# Swaps in a helical minibinder against a Xanthomonas Abi family protein

A phenylalanine on one of the target's helices stood at the heart of this site, with charged residues on one side and a largely hydrophobic stretch on the other. The target was an Abi family protein from Xanthomonas, possibly a single domain of it, and the binder was an 80-residue chain of two helices joined by a loop. All structures here were computed, so every effect on binding is a prediction, not a measurement.

Target sequence: MTKTTFSKTAATPEQLLAKLRHAGLECSPAYEPTALAYLTCVGGYRLKGYWFHLIDPTSKKFPPGIRFEDIAARYEFDRNLRALTISAIDRLEVAIRTVMANYLSLKHSPTGF

Starting binder: MKEEQAKALKKALELIEEEMYKVPEKFEKLKEELRRNFSSNSSAAQRMLDRLESSADRRLERVQDFMFKKLEILREILES

Structure prediction before any mutation:
Amino acid sequence: MTKTTFSKTAATPEQLLAKLRHAGLECSPAYEPTALAYLTCVGGYRLKGYWFHLIDPTSKKFPPGIRFEDIAARYEFDRNLRALTISAIDRLEVAIRTVMANYLSLKHSPTGF
Amino acid sequence: MKEEQAKALKKALELIEEEMYKVPEKFEKLKEELRRNFSSNSSAAQRMLDRLESSADRRLERVQDFMFKKLEILREILES
């Protein structure tokens, strides 16, 4: 019934959250379901990019007062910023292609009408 | 026809340029959301927030410089 072999090869979101709390990351009971959703849906490896540099290399602990919400806020900000910049670049690229195609058409079809 | 097409392309570029000027406004709204969601009072958290915003500001500035330089080149081509 259990999938123990699969479980033995990967940390569960609950196990990862426990490790983060041991390292001093704050996560209130009220926020825990949201934190677990982040660890499940985004993944600990991807989220690690948003917390690893916060850990003191000597103590191996988070600074006092860092909450899981703060990590999630960094992730969301970076995601939304990337989406904003990608969207802006895509609109510009489309415009450039359109203008260049029409400009070259105008240069190669010099009608007087 | 050639002049009419050029006028239409110029207008299209103006509309796209107007959309590009909205990027800084959307960026400021993202920063407001970050500050609102980042409620920690610790000095370490505040330094982290300051560094994040500064890094993001530099990234946005580079993207804006790229976009406006490309728009300027296209406008010069159309006005030539």

That phenylalanine was the target's Phe77. Each round made swaps in the running best binder, at first the starting design, and was judged against it.

## Round 1: L30F and L78I

The binder's Leu30, in the first helix, lay against target Phe77 and Asn80, while Leu78, ending the second, touched target Val99. The variant was predicted to bind much more weakly. No reliable pose emerged, leaving the cause open, though a rigid ring may have crowded position 30.

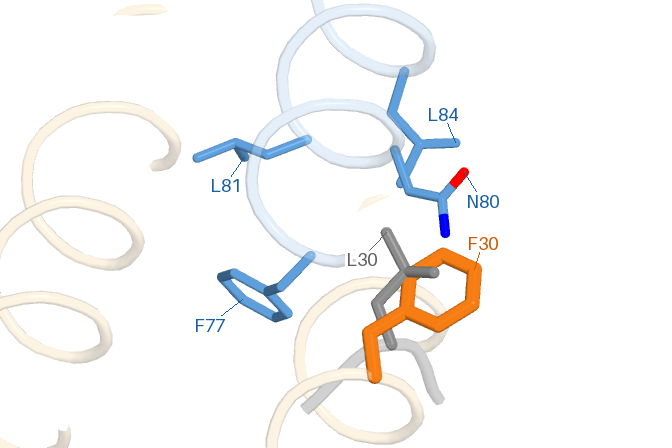
L30F beside target Phe77, Asn80, Leu81 and Leu84, with the old side chain gray, the new one orange and target residues blue. Only one of the repeated predictions is pictured each time, with dashes for its possible hydrogen bonds; the text goes by what most predictions agree on, which may be fewer bonds.

## Round 2: L52R, A56V and L78N

On the binder's second helix, Leu52 met target Arg74 and Phe77, Ala56 met Phe77, and Leu78 met Val99. Predicted binding was far weaker. Without a dependable pose, no single swap could be blamed.

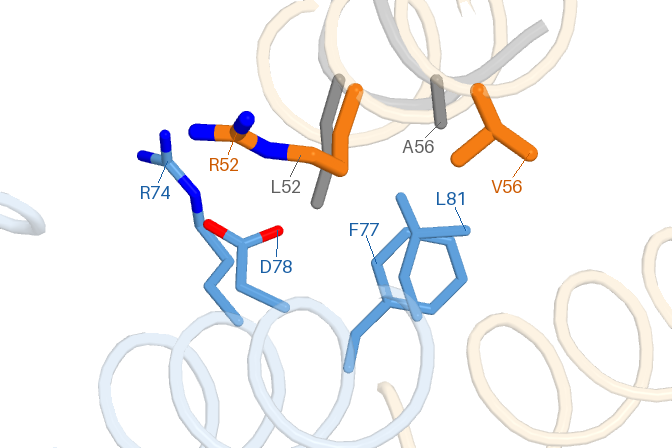
L52R and A56V near target Arg74, Phe77, Asp78 and Leu81.

## Round 3: M20F, S42Y and M67Y

The binder's Met20 had no lasting partner, its loop residue Ser42 hydrogen-bonded to the backbone of target Pro64, and Met67 rested on target Ala88 and Leu92. This combination was predicted to bind more weakly. Its placement was too uncertain to reveal why.

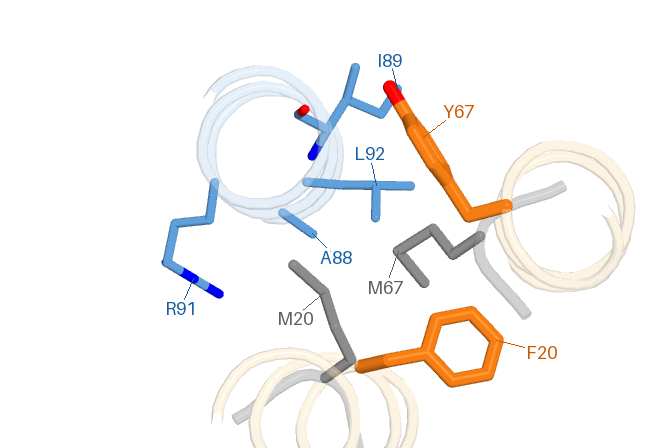
M67Y and M20F, overlaid on the earlier pose, with target Ala88, Ile89, Arg91 and Leu92.

## Round 4: S42W

Only the binder's Ser42, bonded to the target's Pro64 backbone, changed. Tryptophan there was predicted to bind much more weakly, and gave no trustworthy pose. A bulky ring probably could not fit so near the target's loop, which might also explain the tyrosine variant in round 3.

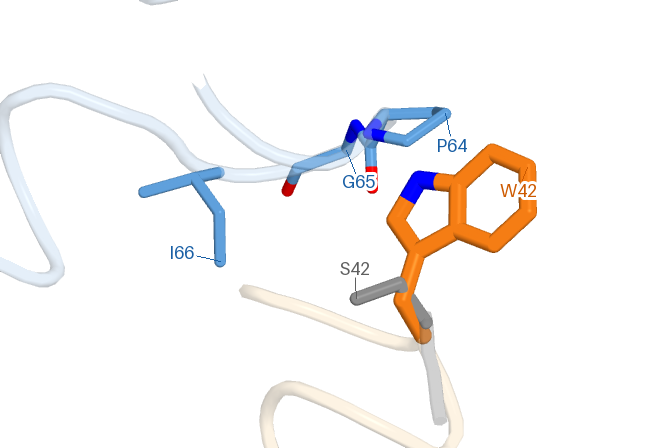
S42W, overlaid on the earlier pose, with target Pro64, Gly65 and Ile66.

## Round 5: L9A, M20F and L52K

The binder's Leu9 touched target Val99 and Asn102, Met20 lacked a regular partner, and Leu52 lay on target Arg74 and Phe77. Predicted binding hardly changed, and the running best stood. Ala9 only grazed Val99, and Phe20 found no partner either. Lys52 kept the Phe77 contact and paired with target Asp78, perhaps offsetting repulsion from Arg74.

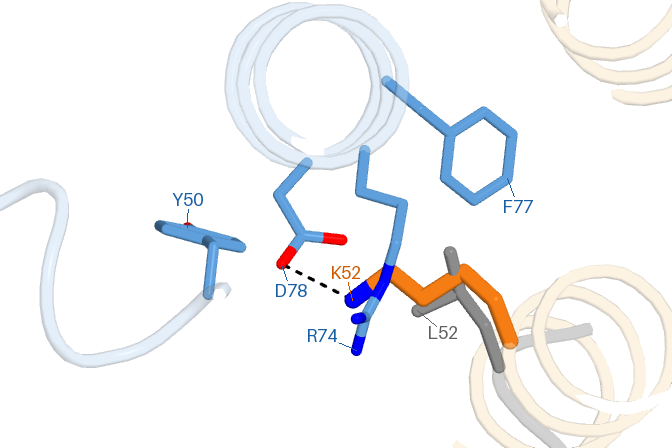
L52K among target Tyr50, Arg74, Phe77 and Asp78.

## Round 6: L9A, M20V and A56V

The binder's Leu9 met target Val99 and Asn102, Met20 had no consistent contact, and Ala56 faced target Phe77. The result was predicted to bind more weakly, with no settled pose. L9A had been tolerated in round 5, so suspicion fell on the valines, which suit helices poorly.

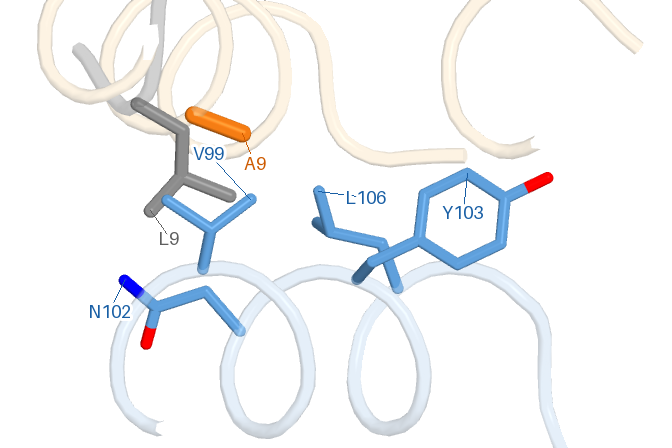
L9A near target Val99, Asn102, Tyr103 and Leu106.

## Round 7: L52D

The binder's Leu52 set a hydrocarbon side chain against target Arg74 and Phe77. With aspartate instead, the design was predicted to bind more tightly and became the running best. Asp52 formed a salt bridge with Arg74 while still touching Phe77. Giving the arginine an opposite charge was the likely benefit.

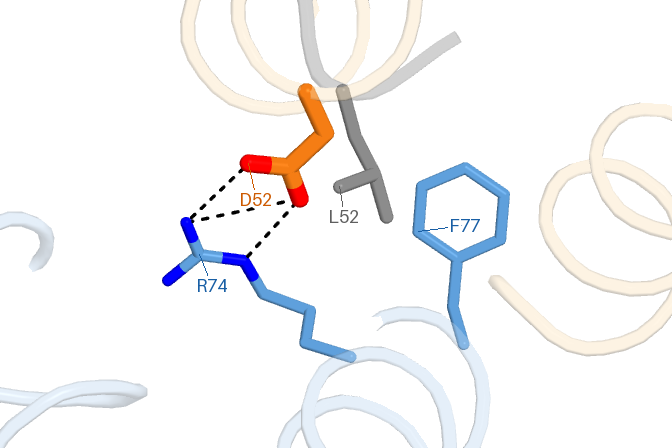
L52D with target Arg74 and Phe77.

## Round 8: V63Q, M67Y and L78F

Along the binder's second helix, Val63 touched target Thr85, Met67 touched Ala88 and Leu92, and Leu78 touched Val99. Weaker binding was predicted. Gln63 stayed on Thr85 and Tyr67 lay against Ile89 and Leu92, but Phe78 held no lasting contact. That loss may have mattered, although first-helix contacts also rearranged.

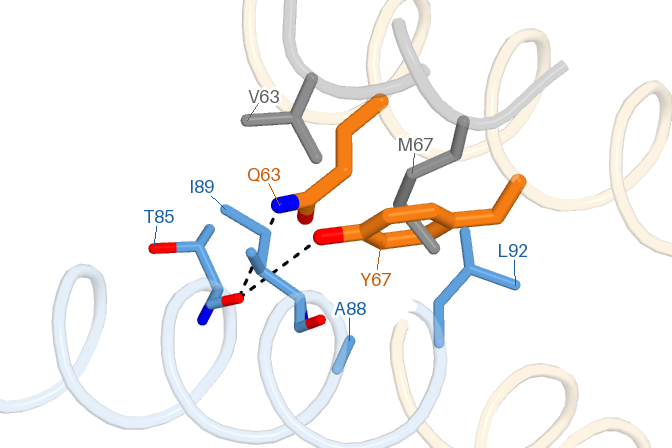
M67Y and V63Q with target Thr85, Ala88, Ile89 and Leu92.

## Round 9: N37D

The binder's Asn37, closing the first helix, hydrogen-bonded through its backbone to target Arg67. The variant was predicted to bind about as tightly and was not kept. Asp37 made the same bond, which presumably depended little on the side chain.

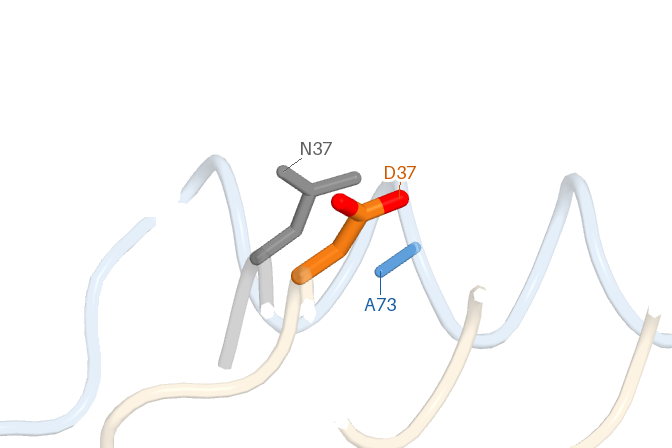
N37D near target Ala73.

## Round 10: L74I

The binder's Leu74, late in the second helix, rested on target Ile96 and Met100. Predicted binding stayed level, as did the running best. Ile74 kept only Ile96, while binder Leu78 gained target Tyr103, possibly in compensation.

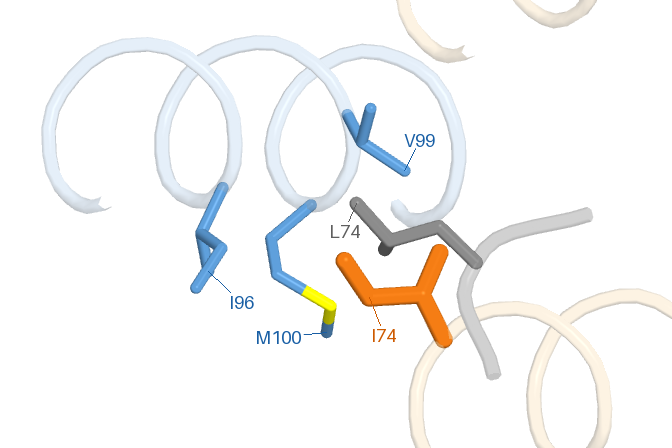
L74I with target Ile96, Val99 and Met100.

## Round 11: E19D, L30F and A45V

The binder's Glu19 brushed target Arg91, Leu30 nestled against Phe77, Asn80 and Leu81, and Ala45 skimmed Leu54 and Ile66. This variant was predicted to bind far more weakly. Asp19 paired with Arg91, Phe30 additionally reached Leu84, and Val45 met Ile66, yet binder Ala56 lost target Leu81. The added contacts did not explain the drop, but L30F had now appeared in two large losses.

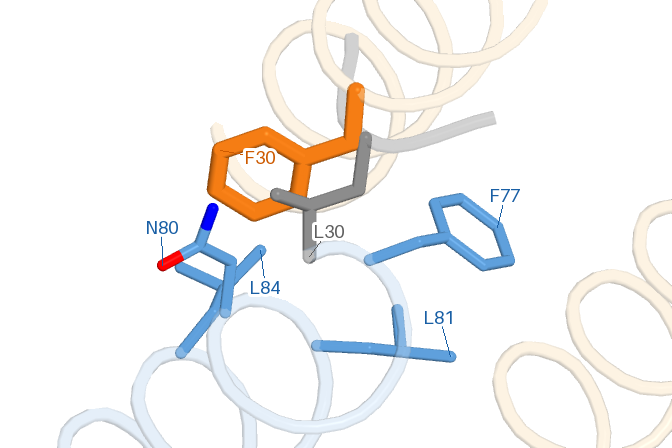
L30F against target Phe77, Asn80, Leu81 and Leu84.

## Round 12: L30E, S40P and D52E

The binder's Leu30 touched target Phe77, Asn80 and Leu81, loop residue Ser40 touched Ile66, and Asp52 paired with Arg74 beside Phe77. No real change in binding was predicted, and nothing was carried forward. Glu30 kept leucine's partners and hydrogen-bonded to Asn80, Pro40 let go of Ile66, and Glu52 preserved the salt bridge but left Phe77. Position 30 apparently accepted a flexible polar chain.

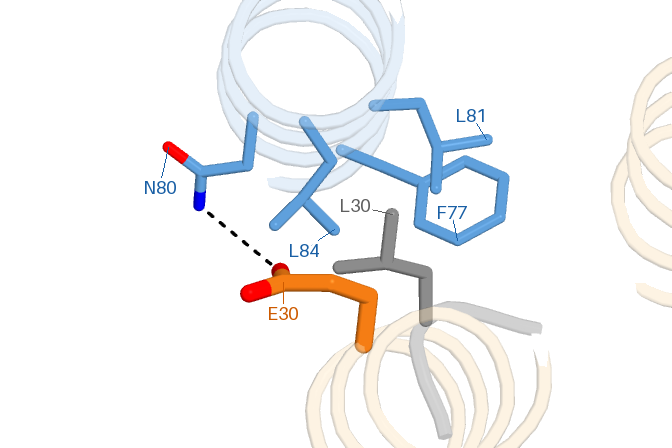
L30E with target Phe77, Asn80, Leu81 and Leu84.

## Round 13: S40M and R59I

The binder's Ser40 met target Ile66, while Arg59, midway along the second helix, paired with target Asp78 and touched Leu81. Binding was predicted to be similar, so both swaps were dropped. Met40 had no stable partner and Ile59 retained only Leu81, suggesting that this salt bridge was dispensable.

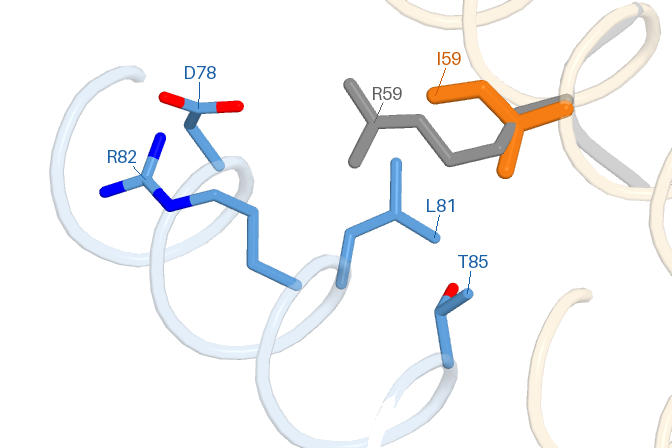
R59I near target Asp78, Leu81, Arg82 and Thr85.

## Round 14: F38L and M67Y

In the binder's loop, Phe38 lay on target Asp70 and Arg74; on its second helix, Met67 lay on target Ala88 and Leu92. The pair was predicted to bind more tightly and entered the running best. Leu38 touched only Asp70. Tyr67 kept methionine's partners and added a hydrogen bond to Ala88's backbone. That bond may have helped, but M67Y had also been in two weaker variants, and neither swap was tested alone.

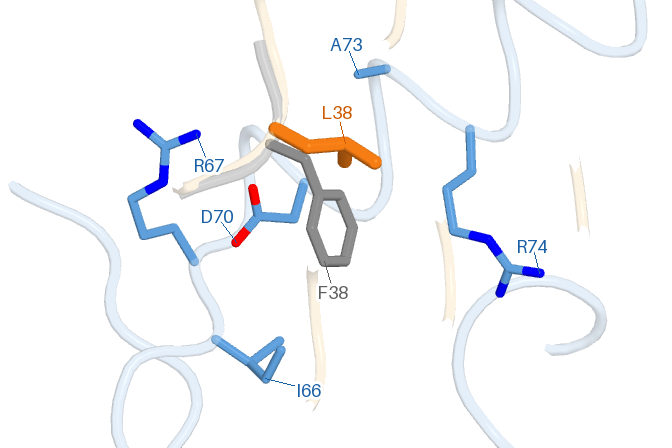
F38L among target Ile66, Arg67, Asp70, Ala73 and Arg74.

## Round 15: K26P, L30H and L34F

On the binder's first helix, Lys26 touched target Leu84 near Arg91, Leu30 met Phe77, Asn80, Leu81 and Leu84, and Leu34 met Ala73 and Phe77. Predicted binding fell sharply. All kept their neighbors, His30 bonded to Phe77's backbone, and Phe34 reached Arg74, but binder Tyr67's neighbor Phe66 lost target Ile89 and Leu92. A helix-breaking proline and two new rings could each have disturbed the fit.

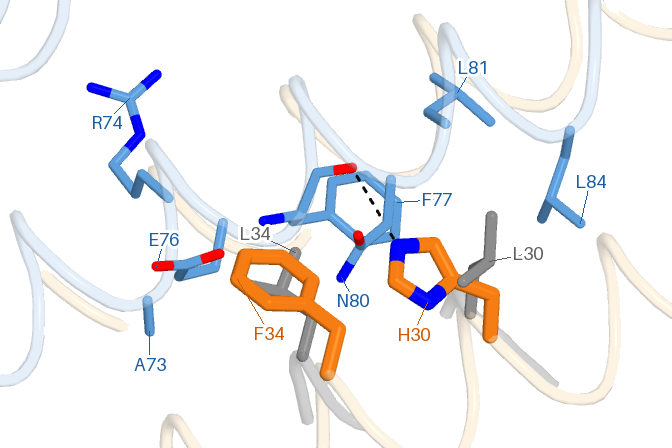
L30H and L34F with target Ala73, Arg74, Phe77, Asn80, Leu81 and Leu84.

## Round 16: L34I, R59W and L74W

The binder's Leu34 touched target Ala73 and Phe77, Arg59 now lay on Leu81 and Thr85 near Arg82, and Leu74 touched Ile96. The design was predicted to bind much more weakly. Ile34 lost Ala73, Trp59 stayed on Leu81 and Thr85, and Trp74 spread to Val99 and Met100. The whole pose shifted, perhaps to make room for the tryptophans.

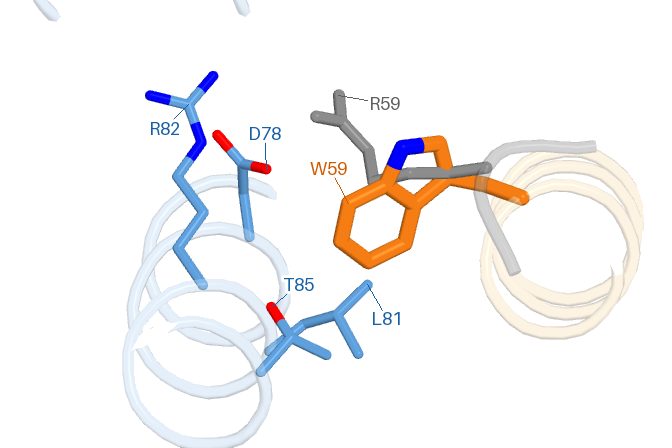
R59W beside target Asp78, Leu81, Arg82 and Thr85.

## Round 17: E19D, A45G and F66Y

The binder's Glu19 now paired with target Arg91, Ala45 grazed Ile66 and Asp70, and Phe66 rested on Ile89 and Leu92. Predicted binding was essentially unchanged, and the running best remained. Asp19 kept the salt bridge, Gly45 lost contact, and Tyr66 added a hydrogen bond to target Glu93. Glycine's cost to the helix may have masked a gain.

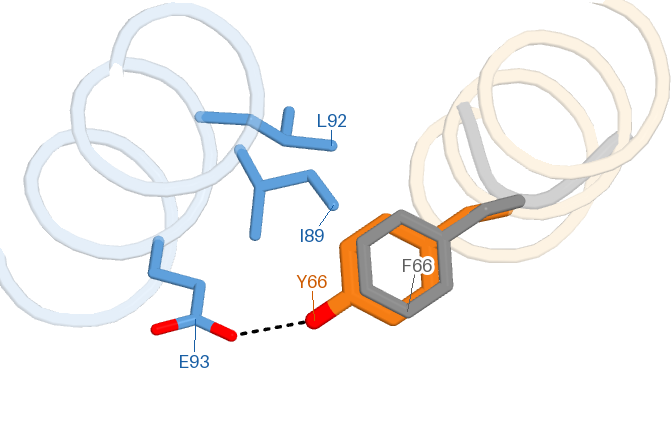
F66Y with target Ile89, Leu92 and Glu93.

## Round 18: K26Q, S39N and S55K

The binder's Lys26 touched target Leu84 near the like-charged Arg91, Ser39's backbone bonded to target Asp70, and Ser55 had no regular partner. Tighter binding was predicted, and all three swaps joined the running best. Gln26 kept Leu84 without the repulsion. Asn39 retained the Asp70 bond, leaned on Arg67 and bonded to Gly65's backbone, while Lys55 paired with target Asp78. Any of these could have contributed.

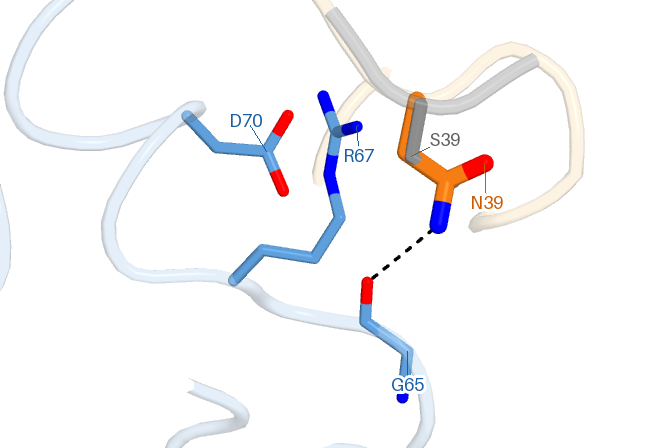
S39N with target Gly65, Arg67 and Asp70.

## Round 19: A12L, L15W and F66Y

Early in the binder's first helix, Ala12 just reached target Val99 and Leu15 had no lasting contact; Phe66 lay on target Ile89 and Leu92. The variant was predicted to bind more tightly and became the running best. Leu12 settled against target Ala95, Ile96 and Val99, Trp15 covered Arg91 and Ala95, and Tyr66 again bonded to Glu93. Filling unused space on the first helix plausibly helped, though no swap was isolated.

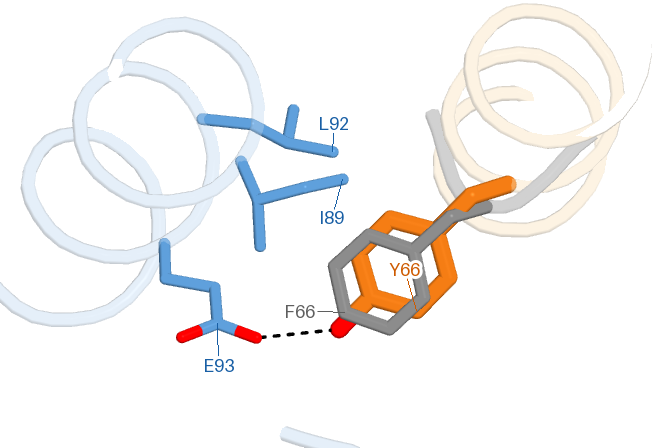
F66Y beside target Ile89, Leu92 and Glu93.

## The design with A12L, L15W, K26Q, F38L, S39N, L52D, S55K, F66Y and M67Y

The round 19 design was the best overall. It had a confidently modeled interface and was predicted to bind far more tightly than the start.

Final binder: MKEEQAKALKKLLEWIEEEMYKVPEQFEKLKEELRRNLNSNSSAAQRMLDRDESKADRRLERVQDYYFKKLEILREILES

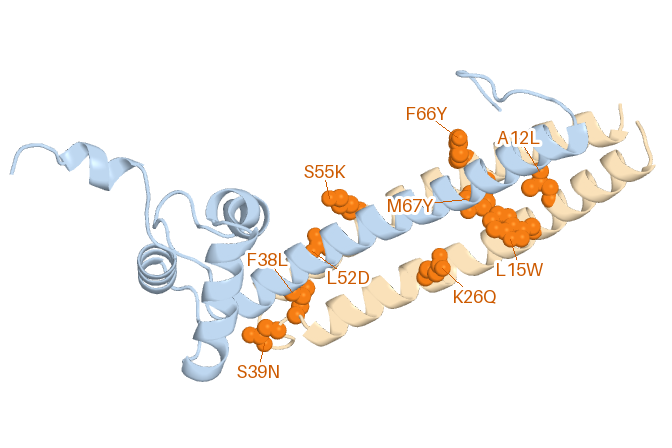
The final complex, with the target pale blue, the binder pale orange and side chains changed from the start as orange spheres.

The predictions favored matching the charges beside target Phe77. An acid at binder position 52, facing Arg74, was the only improvement traced to a single swap. Lys55 opposite target Asp78 and neutral Gln26 near target Arg91 fitted the same pattern, and binder Glu19 paired with that arginine.

The target's hydrophobic stretch, from Phe77 through Leu81, Leu84 and Leu92 to Ile96 and Val99, was covered by binder Leu30, Leu34, Ala56, Phe27, Ile16 and Leu74. The models favored keeping 30, 34 and 74 aliphatic and 56 small. Larger side chains belonged to improved designs at 12 and 15, as did tyrosines at 66 and 67, which combined nonpolar contact with hydrogen bonds. Against the target's loop, compact polar residues such as binder Asn39 and Ser42 were preferred.

The clearest thing to avoid was a bulky ring at binder position 42. Rings at 30, valine at 56, proline at 26, tryptophan at 59 or 74, and replacements of Leu78 appeared only in designs predicted to bind more weakly, though always alongside other swaps.